Substitutions in a nanobody modelled against a DUF433 domain-containing protein

Target sequence: MKTAPRVISNPAILGGKLVVKGTRISVEFILELMTSGMTVSEIIKEYPQLTAADIKAAFNQDIATAIT

Starting nanobody (VHH): QVQLQESGGGLVQAGGSLRLSCTYSGQGYLQIFAGWFRQAPGKERETVATISLVFGDTQYADAVKGRFTISRDNAKDTVYLEMNSLKPEDTAVYYCASVSRRRGGPPTLNWGQGTQVTVSS

Predicted starting complex, target first:
């Protein structure tokens, strides 16, 4: 059984920016929070709709972007 | 900008071991991901091992599984490649690379200059 994607793009959500599925929270926003110094647990506390797996998926997307 | 410095390469006999180190620097950058890559003469550069610097997840090329171990020491801003049971086909220039991000900027891929590993039979 294959895992559904955690990060999606929908033109109706934030102009098609990559977001965590089921939220309006973009990959870009998550990464900016981390870069500004927030930990994974602090982010989840502030945005409880996110899981650690969602934040990992955002990082994986960022890695893939940098490599291509 | 982010700078990477590799060390630990050299000449070793088949069956031997080496430990490569890669130290990264760059004030204000979050280091997300690192990896070791290699390029043998006449071949394309290939992935050897990768590690998430945030989550610790590792991945290895099939050719090195069980022989090589990638690890990190975030306190020292260093990534290691422990190479055991070396074979002549492991001979290559080994490169460290990282993906990093600073506030307000895109992710960037940065490469070291490479370190030669030569495994003699």
């Amino acid at each position: 059984m294959k895992t559904a994607p955690r990060v999606i793009s929908n033109p109706a959500i934030l102009g098609g920016k990559l977001v965590v599925k089921g939220t309006r929270i973009s990959v870009e926003f998550i990464l900016e929070l981390m870069t500004s110094g927030m930990t994974v647990s602090e982010i989840i506390k502030e945005y409880p709709q996110l899981t650690a797996a969602d934040i990992k998926a955002a990082f994986n997307q960022d890695i893939a972007t940098a490599i291509t | 900008q982010v700078q990477l410095q590799e060390s630990g390469g050299g000449l070793v006999q088949a069956g031997g071991s080496l430990r490569l180190s890669c130290t990264y620097s760059g004030q204000g950058y979050l280091q997300i991901f690192a990896g070791w890559f290699r390029q043998a003469p006449g071949k394309e550069r290939e992935t050897v091992a990768t590690i998430s610097l945030v989550f610790g997840d590792t991945q290895y090329a099939d050719a090195v599984k069980g022989r090589f171990t990638i690890s990190r020491d975030n306190a020292k801003d260093t990534v290691y490649l422990e190479m055991n049971s070396l074979k002549p086909e492991d001979t290559a220039v080994y490169y460290c690379a990282s993906v990093s991000r600073r506030r307000g900027g895109p992710p960037t891929l940065n490469w070291g200059q490479g370190t030669q590993v030569t495994v003699s039979s």

The site was a helical surface of the target, where hydrophobic Leu31, Met34, Val40, Phe59, Ile63 and Ala66 lay among charged Glu32, Lys56 and Asp62. All three CDR loops of the binder reached it. No binding was measured; every structure and outcome here came from computational prediction. Residues are numbered sequentially along each chain, not by an antibody scheme. Each round changed the binder and was compared with the reference, the best design up to that point.

1. Ile32 to Val shortened a CDR1 residue resting on target Phe59 and Ile63, and Leu109 to Arg replaced a CDR3 residue grazing target Ala66 and Ile67. The result was predicted to bind more loosely than the reference. It could not be placed reliably, so lost reach and added charge were only possible causes.

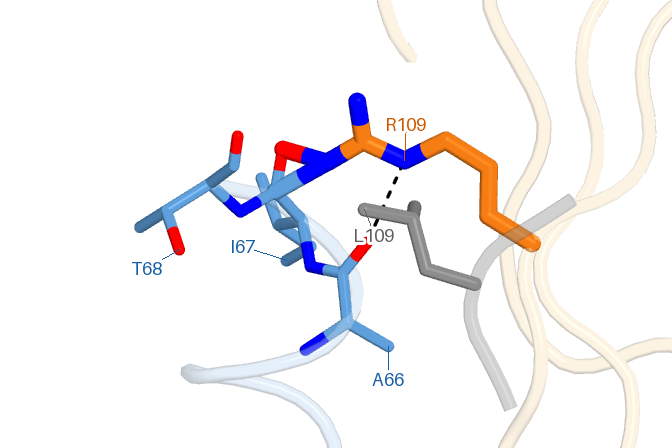
Leu109 to Arg beside target Ala66, Ile67 and Thr68, with the old side chain gray, the new one orange and target residues blue. Dashes in these pictures mark polar contacts in a single prediction; a bond that most other predictions lack is treated as absent in the text.

2. Val54 to Asp and Phe55 to Met altered CDR2, where both residues touched target Phe59 and the binder's ring also covered target Val40, Ile55 and Lys56. Predicted recognition was far poorer, with no dependable binding position. A carboxylate against a nonpolar patch, the missing ring, or both may have been costly.

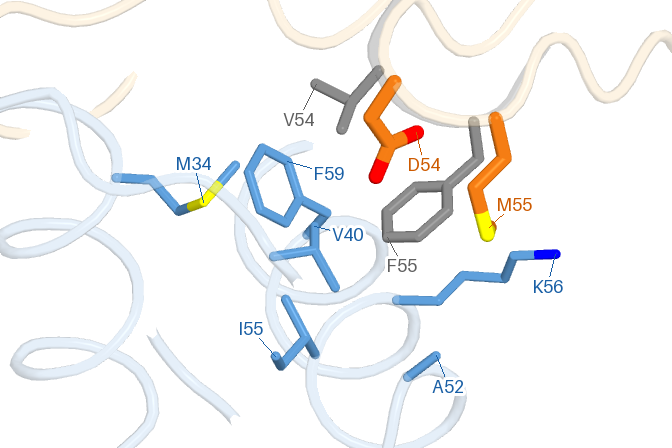
Val54 to Asp and Phe55 to Met, overlaid on the reference pose, near target Val40, Lys56 and Phe59.

3. Val54 to Tyr enlarged the residue on target Phe59, while Leu109 to Ala trimmed the one skimming target Ala66 and Ile67. Engagement was expected to be impaired. The arrangement was uncertain, though tyrosine may have crowded a space that fitted valine.

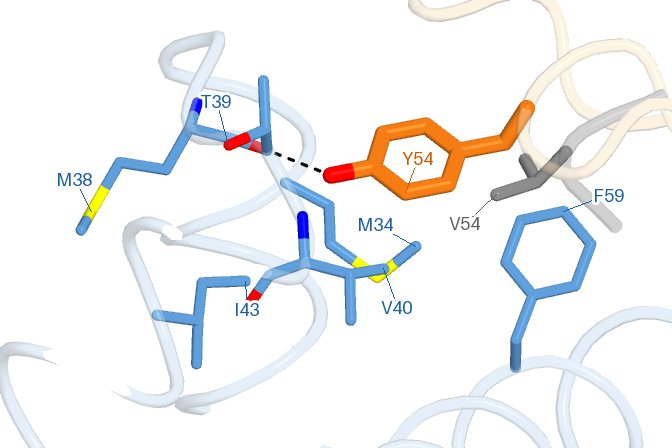
Val54 to Tyr near target Met34, Val40 and Phe59.

4. Gly105 to Arg and Thr108 to Val changed CDR3 residues that only brushed target Glu32 and Ala66, respectively. The modelled complex was about as tight as before, and the reference stayed. Both contacts remained marginal, and the arginine gained no salt bridge.

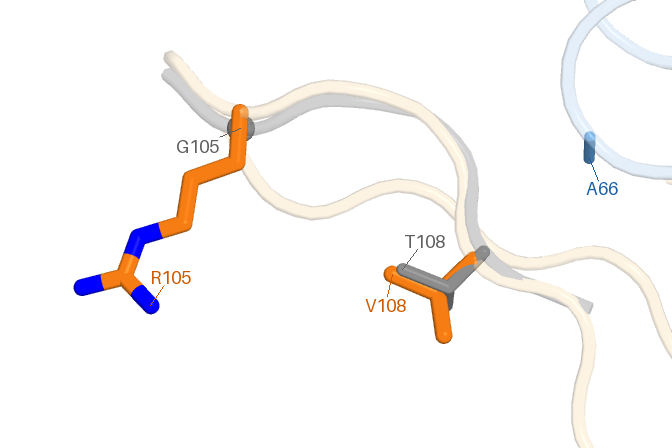
Gly105 to Arg and Thr108 to Val, with target Ala66.

5. Phe55 to Glu replaced the ring over target Val40, Ile55, Lys56 and Phe59, and Pro107 to Lys replaced a CDR3 residue lying against target Asp62, Thr65 and Ala66. The predicted consequence was a large loss, and the binder's placement was unresolved. Each new charge had an opposite charge nearby, but this apparently could not make up for lost nonpolar packing.

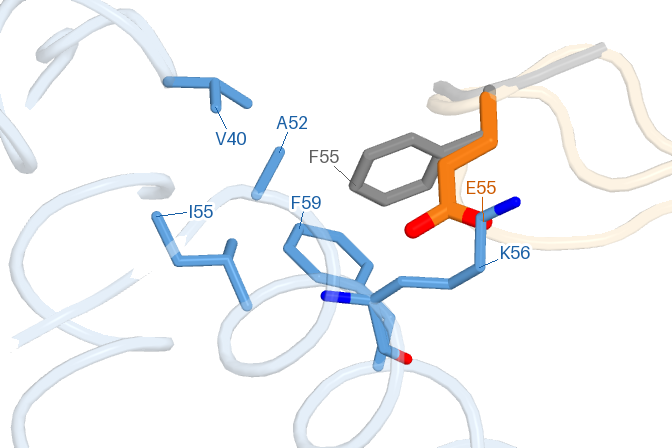
Phe55 to Glu, overlaid on the reference pose, near target Val40, Lys56 and Phe59.

6. Leu30 to Val shortened a CDR1 contact with target Met34 and Phe59, and Val99 to Met lengthened a CDR3 contact with target Ile63 and Ala66. Predicted affinity fell. No trustworthy contacts emerged, but as both residues stayed hydrophobic, shape may have mattered.

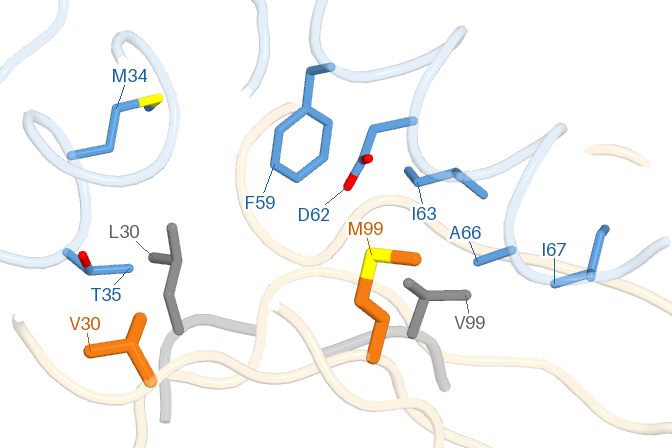
Leu30 to Val and Val99 to Met near target Met34, Phe59, Ile63 and Ala66.

7. Leu30 to Phe put a ring at the contact with target Met34 and Phe59, while Phe33 to Arg removed one from target Ile63. The variant was predicted to be a looser binder, and its orientation was unclear. Extra bulk at position 30 or charge against the target's isoleucine could have been responsible.

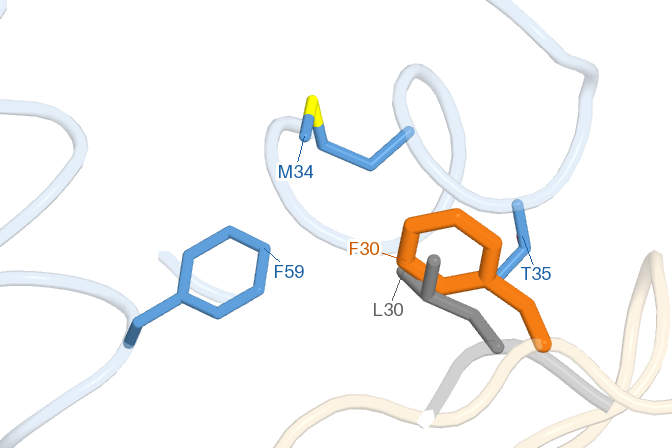
Leu30 to Phe near target Met34, Thr35 and Phe59.

8. Phe33 to Leu reduced the side chain on target Ile63, and Pro107 to Tyr enlarged the one on target Asp62, Thr65 and Ala66. Computed recognition was poorer, without a well-defined complex. Leucine may have covered too little surface, or tyrosine needed too much room.

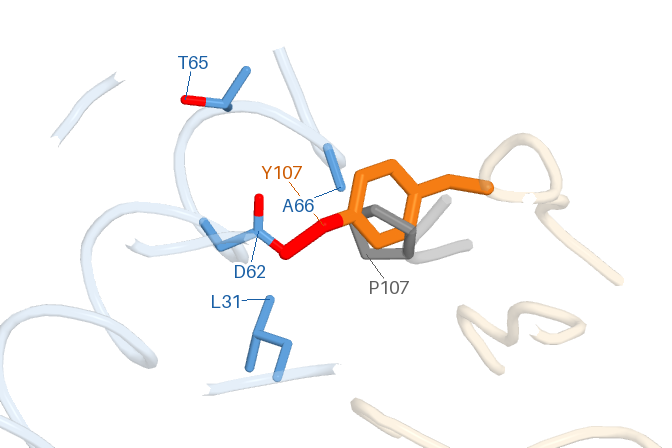
Pro107 to Tyr near target Asp62, Thr65 and Ala66.

9. Ile32 to Phe changed the contact with target Phe59 and Ile63, and Pro107 to Asn the one with target Asp62, Thr65 and Ala66. Predicted engagement was roughly preserved, and neither was kept. Phe32 retained both neighbors and added target Thr35. Asn107 traded proline's packing for a hydrogen bond to target Asp62, which lost its salt bridge with binder Arg101. Gains and losses seemed to cancel.

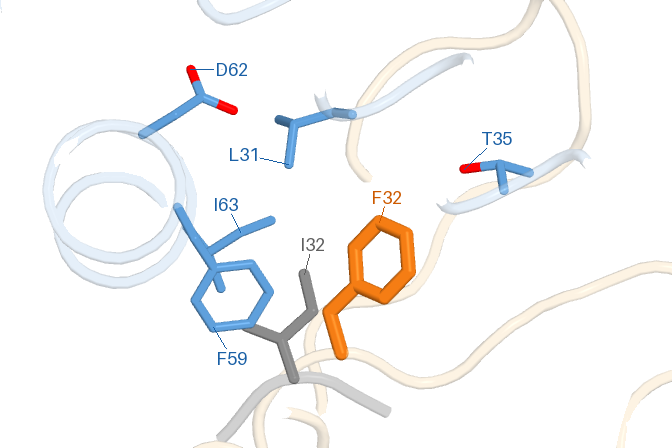
Ile32 to Phe near target Thr35, Phe59 and Ile63.

10. Arg103 to His replaced a CDR3 residue in light contact with target Glu32, Thr35 and Ser36, and Gly105 to Arg again changed one grazing target Glu32. The computed complex was little different, so the reference stood. His103 hydrogen-bonded to target Glu32 while Arg105 stayed peripheral. An exposed hydrogen bond competes with water, which may explain the lack of benefit.

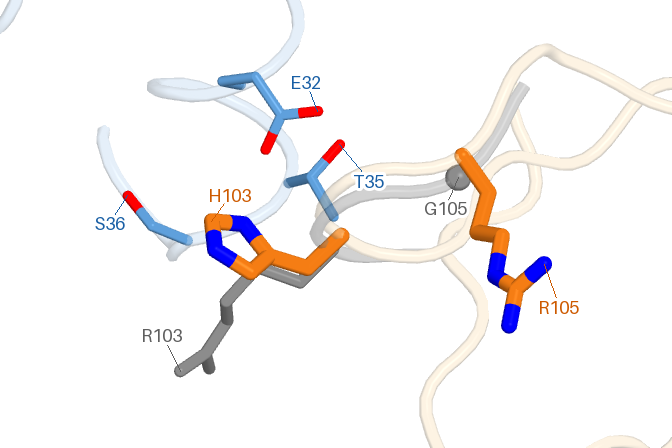
Arg103 to His and Gly105 to Arg near target Glu32, Thr35 and Ser36.

11. Arg102 to Leu changed a CDR3 residue just reaching target Thr35, and Pro107 to Trp the residue seated on target Asp62, Thr65 and Ala66. The prediction was a loss in binding, with no secure placement. As with tyrosine, a large ring at position 107 may have fitted badly, though the leucine could also have contributed.

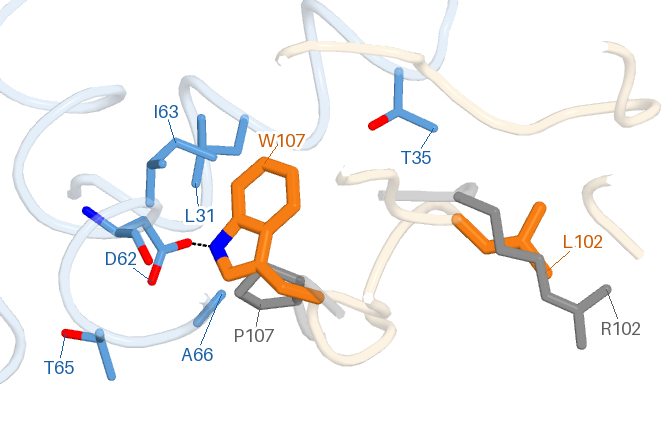
Arg102 to Leu and Pro107 to Trp near target Thr35, Asp62, Thr65 and Ala66.

12. Gln31 to Pro changed a CDR1 residue with no consistent target contact, and Ile32 to Gln its neighbor on target Phe59 and Ile63. Predicted affinity rose greatly, and this variant became the reference. Gln32 kept both contacts and hydrogen-bonded to target Asp62. Binder Arg101 now also packed against that aspartate, while binder Phe55 lost touch with target Ile55. Glutamine plausibly suited this border between nonpolar and charged surface, its methylenes packing while its amide donated a hydrogen bond. Pro31 stayed off the target but may have stiffened the loop; the two effects were not separated.

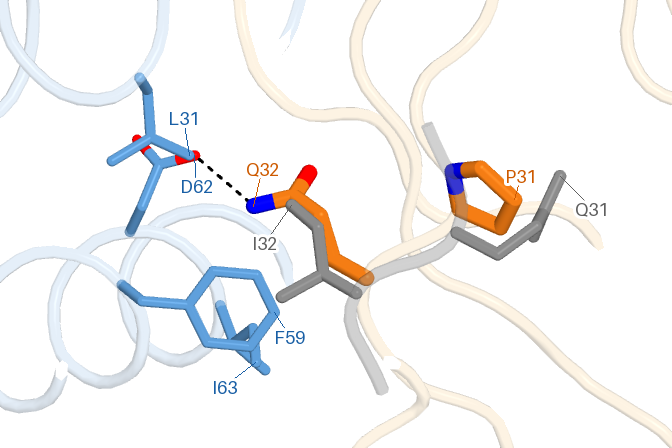
Gln31 to Pro and Ile32 to Gln near target Phe59, Asp62 and Ile63.

13. Ser52 to Asn lengthened a CDR2 residue that scarcely reached target Phe59, and Pro106 to Gly changed a CDR3 residue lacking a steady contact. The variant was predicted to bind more tightly and became the reference, carrying all four accepted substitutions. Asn52 lay against target Phe59 and hydrogen-bonded to target Asn60, probably thanks to its longer reach. Gly106 remained off the target, although an effect through loop flexibility could not be excluded.

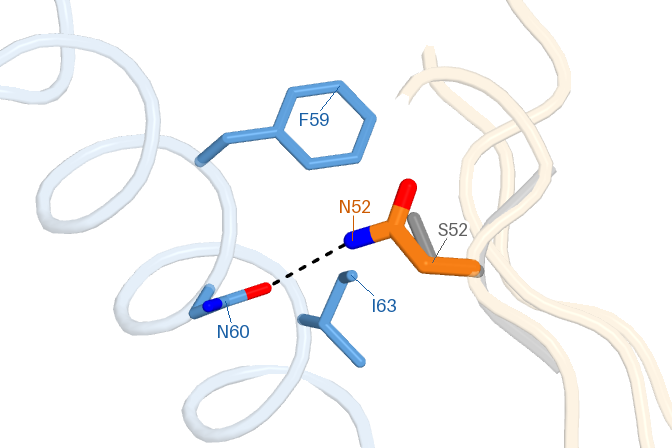
Ser52 to Asn near target Phe59, Asn60 and Ile63.

14. Asn52 to Asp charged the residue contacting target Phe59 and Asn60, and Phe55 to Leu removed the ring from target Val40, Lys56 and Phe59. Modelled recognition was far poorer, and the binding geometry was uncertain. Aspartate lacks the amide's hydrogen-bond donor and leucine the ring's broad face; either could have mattered.

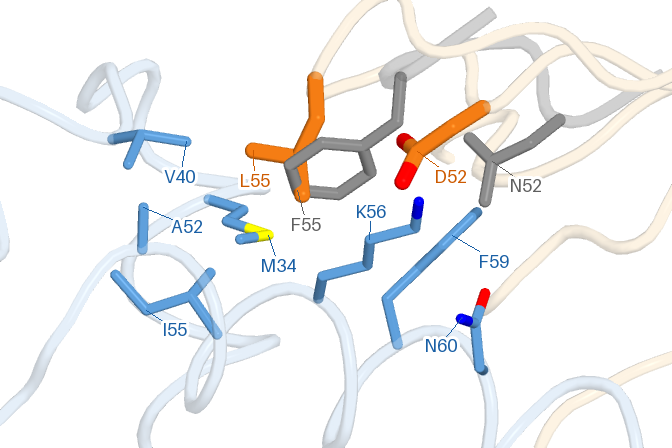
Asn52 to Asp and Phe55 to Leu near target Val40, Lys56, Phe59 and Asn60.

15. Phe55 to Arg changed the contact with target Val40, Lys56 and Phe59, and Pro107 to Tyr the contact with target Asp62, Thr65 and Ala66. Engagement was expected to be severely impaired, and no reliable arrangement was found. Arginine may have been repelled by the target's lysine, although every variant lacking Phe55 had fared very badly whatever the replacement's charge.

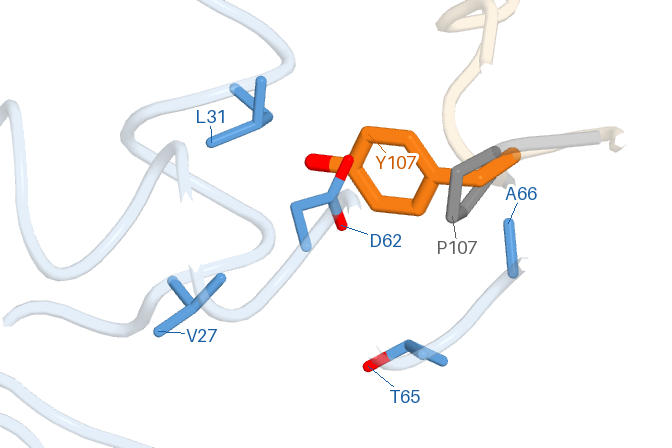
Pro107 to Tyr, overlaid on the reference pose, near target Asp62, Thr65 and Ala66.

16. Arg101 to Leu replaced a CDR3 residue that lay against target Leu31 and Asp62 and formed a salt bridge with the latter. Arg103 to His changed one by then resting on target Thr35 and Ser36. The predicted complex was much weaker, and its contacts could not be assigned. Since His103 had been tolerated in round 10, losing Arg101 was the likelier cause, though the background differed.

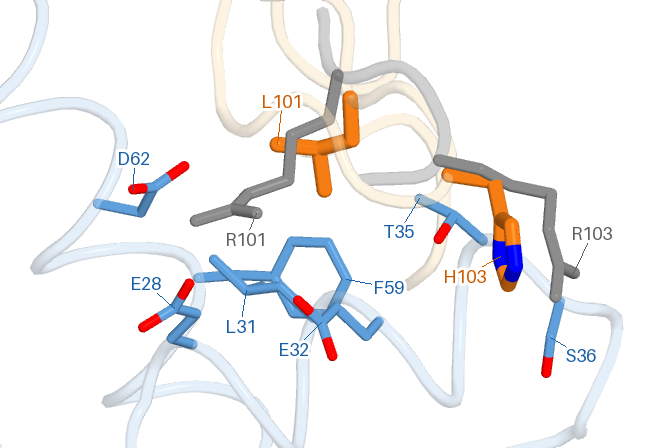
Arg101 to Leu and Arg103 to His near target Leu31, Thr35, Ser36 and Asp62.

The best design came from round 13 and carried Gln31 to Pro, Ile32 to Gln, Ser52 to Asn and Pro106 to Gly. It was predicted to bind far better than the starting nanobody, with moderate confidence in its interface.

Final sequence: QVQLQESGGGLVQAGGSLRLSCTYSGQGYLPQFAGWFRQAPGKERETVATINLVFGDTQYADAVKGRFTISRDNAKDTVYLEMNSLKPEDTAVYYCASVSRRRGGGPTLNWGQGTQVTVSS

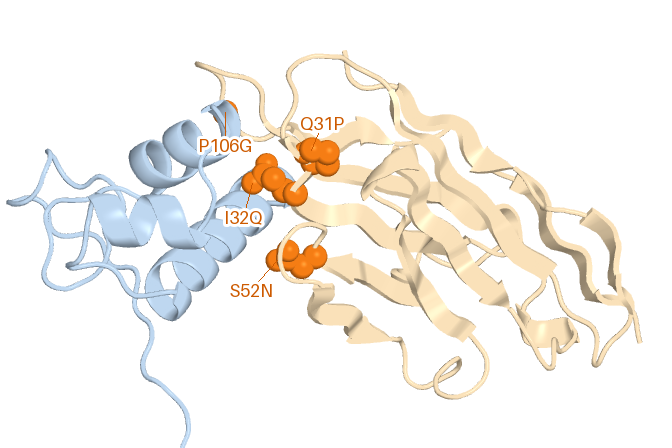
The final complex, with the target pale blue, the binder pale orange and the side chains that differ from the start as orange spheres.

The predictions favored hydrophobic cover of the target's nonpolar surface. Binder Phe55 lay over target Val40, Lys56 and Phe59, supported by compact Val54. Binder Phe33 and Val99 covered target Ile63 and Ile67, Leu30 met target Met34 and Thr35, and Pro107 sat against target Asp62, Thr65 and Ala66.

Around this core, they favored neutral amides that both packed and hydrogen-bonded: binder Gln32 with target Asp62, and binder Asn52 with target Asn60. Binder Arg101 and Asp57 formed salt bridges with target Asp62 and Lys56, respectively, and the backbone of binder Gly104 hydrogen-bonded to target Glu32.

The predictions disfavored replacing binder Phe55, Phe33 or Arg101, putting charge into the hydrophobic contacts, resizing binder Leu30, Val54 or Val99, and placing large side chains at position 107. Changes at binder positions 103, 105 and 108 brought no predicted gain. Because substitutions always came in pairs, these preferences for single positions remained inferences.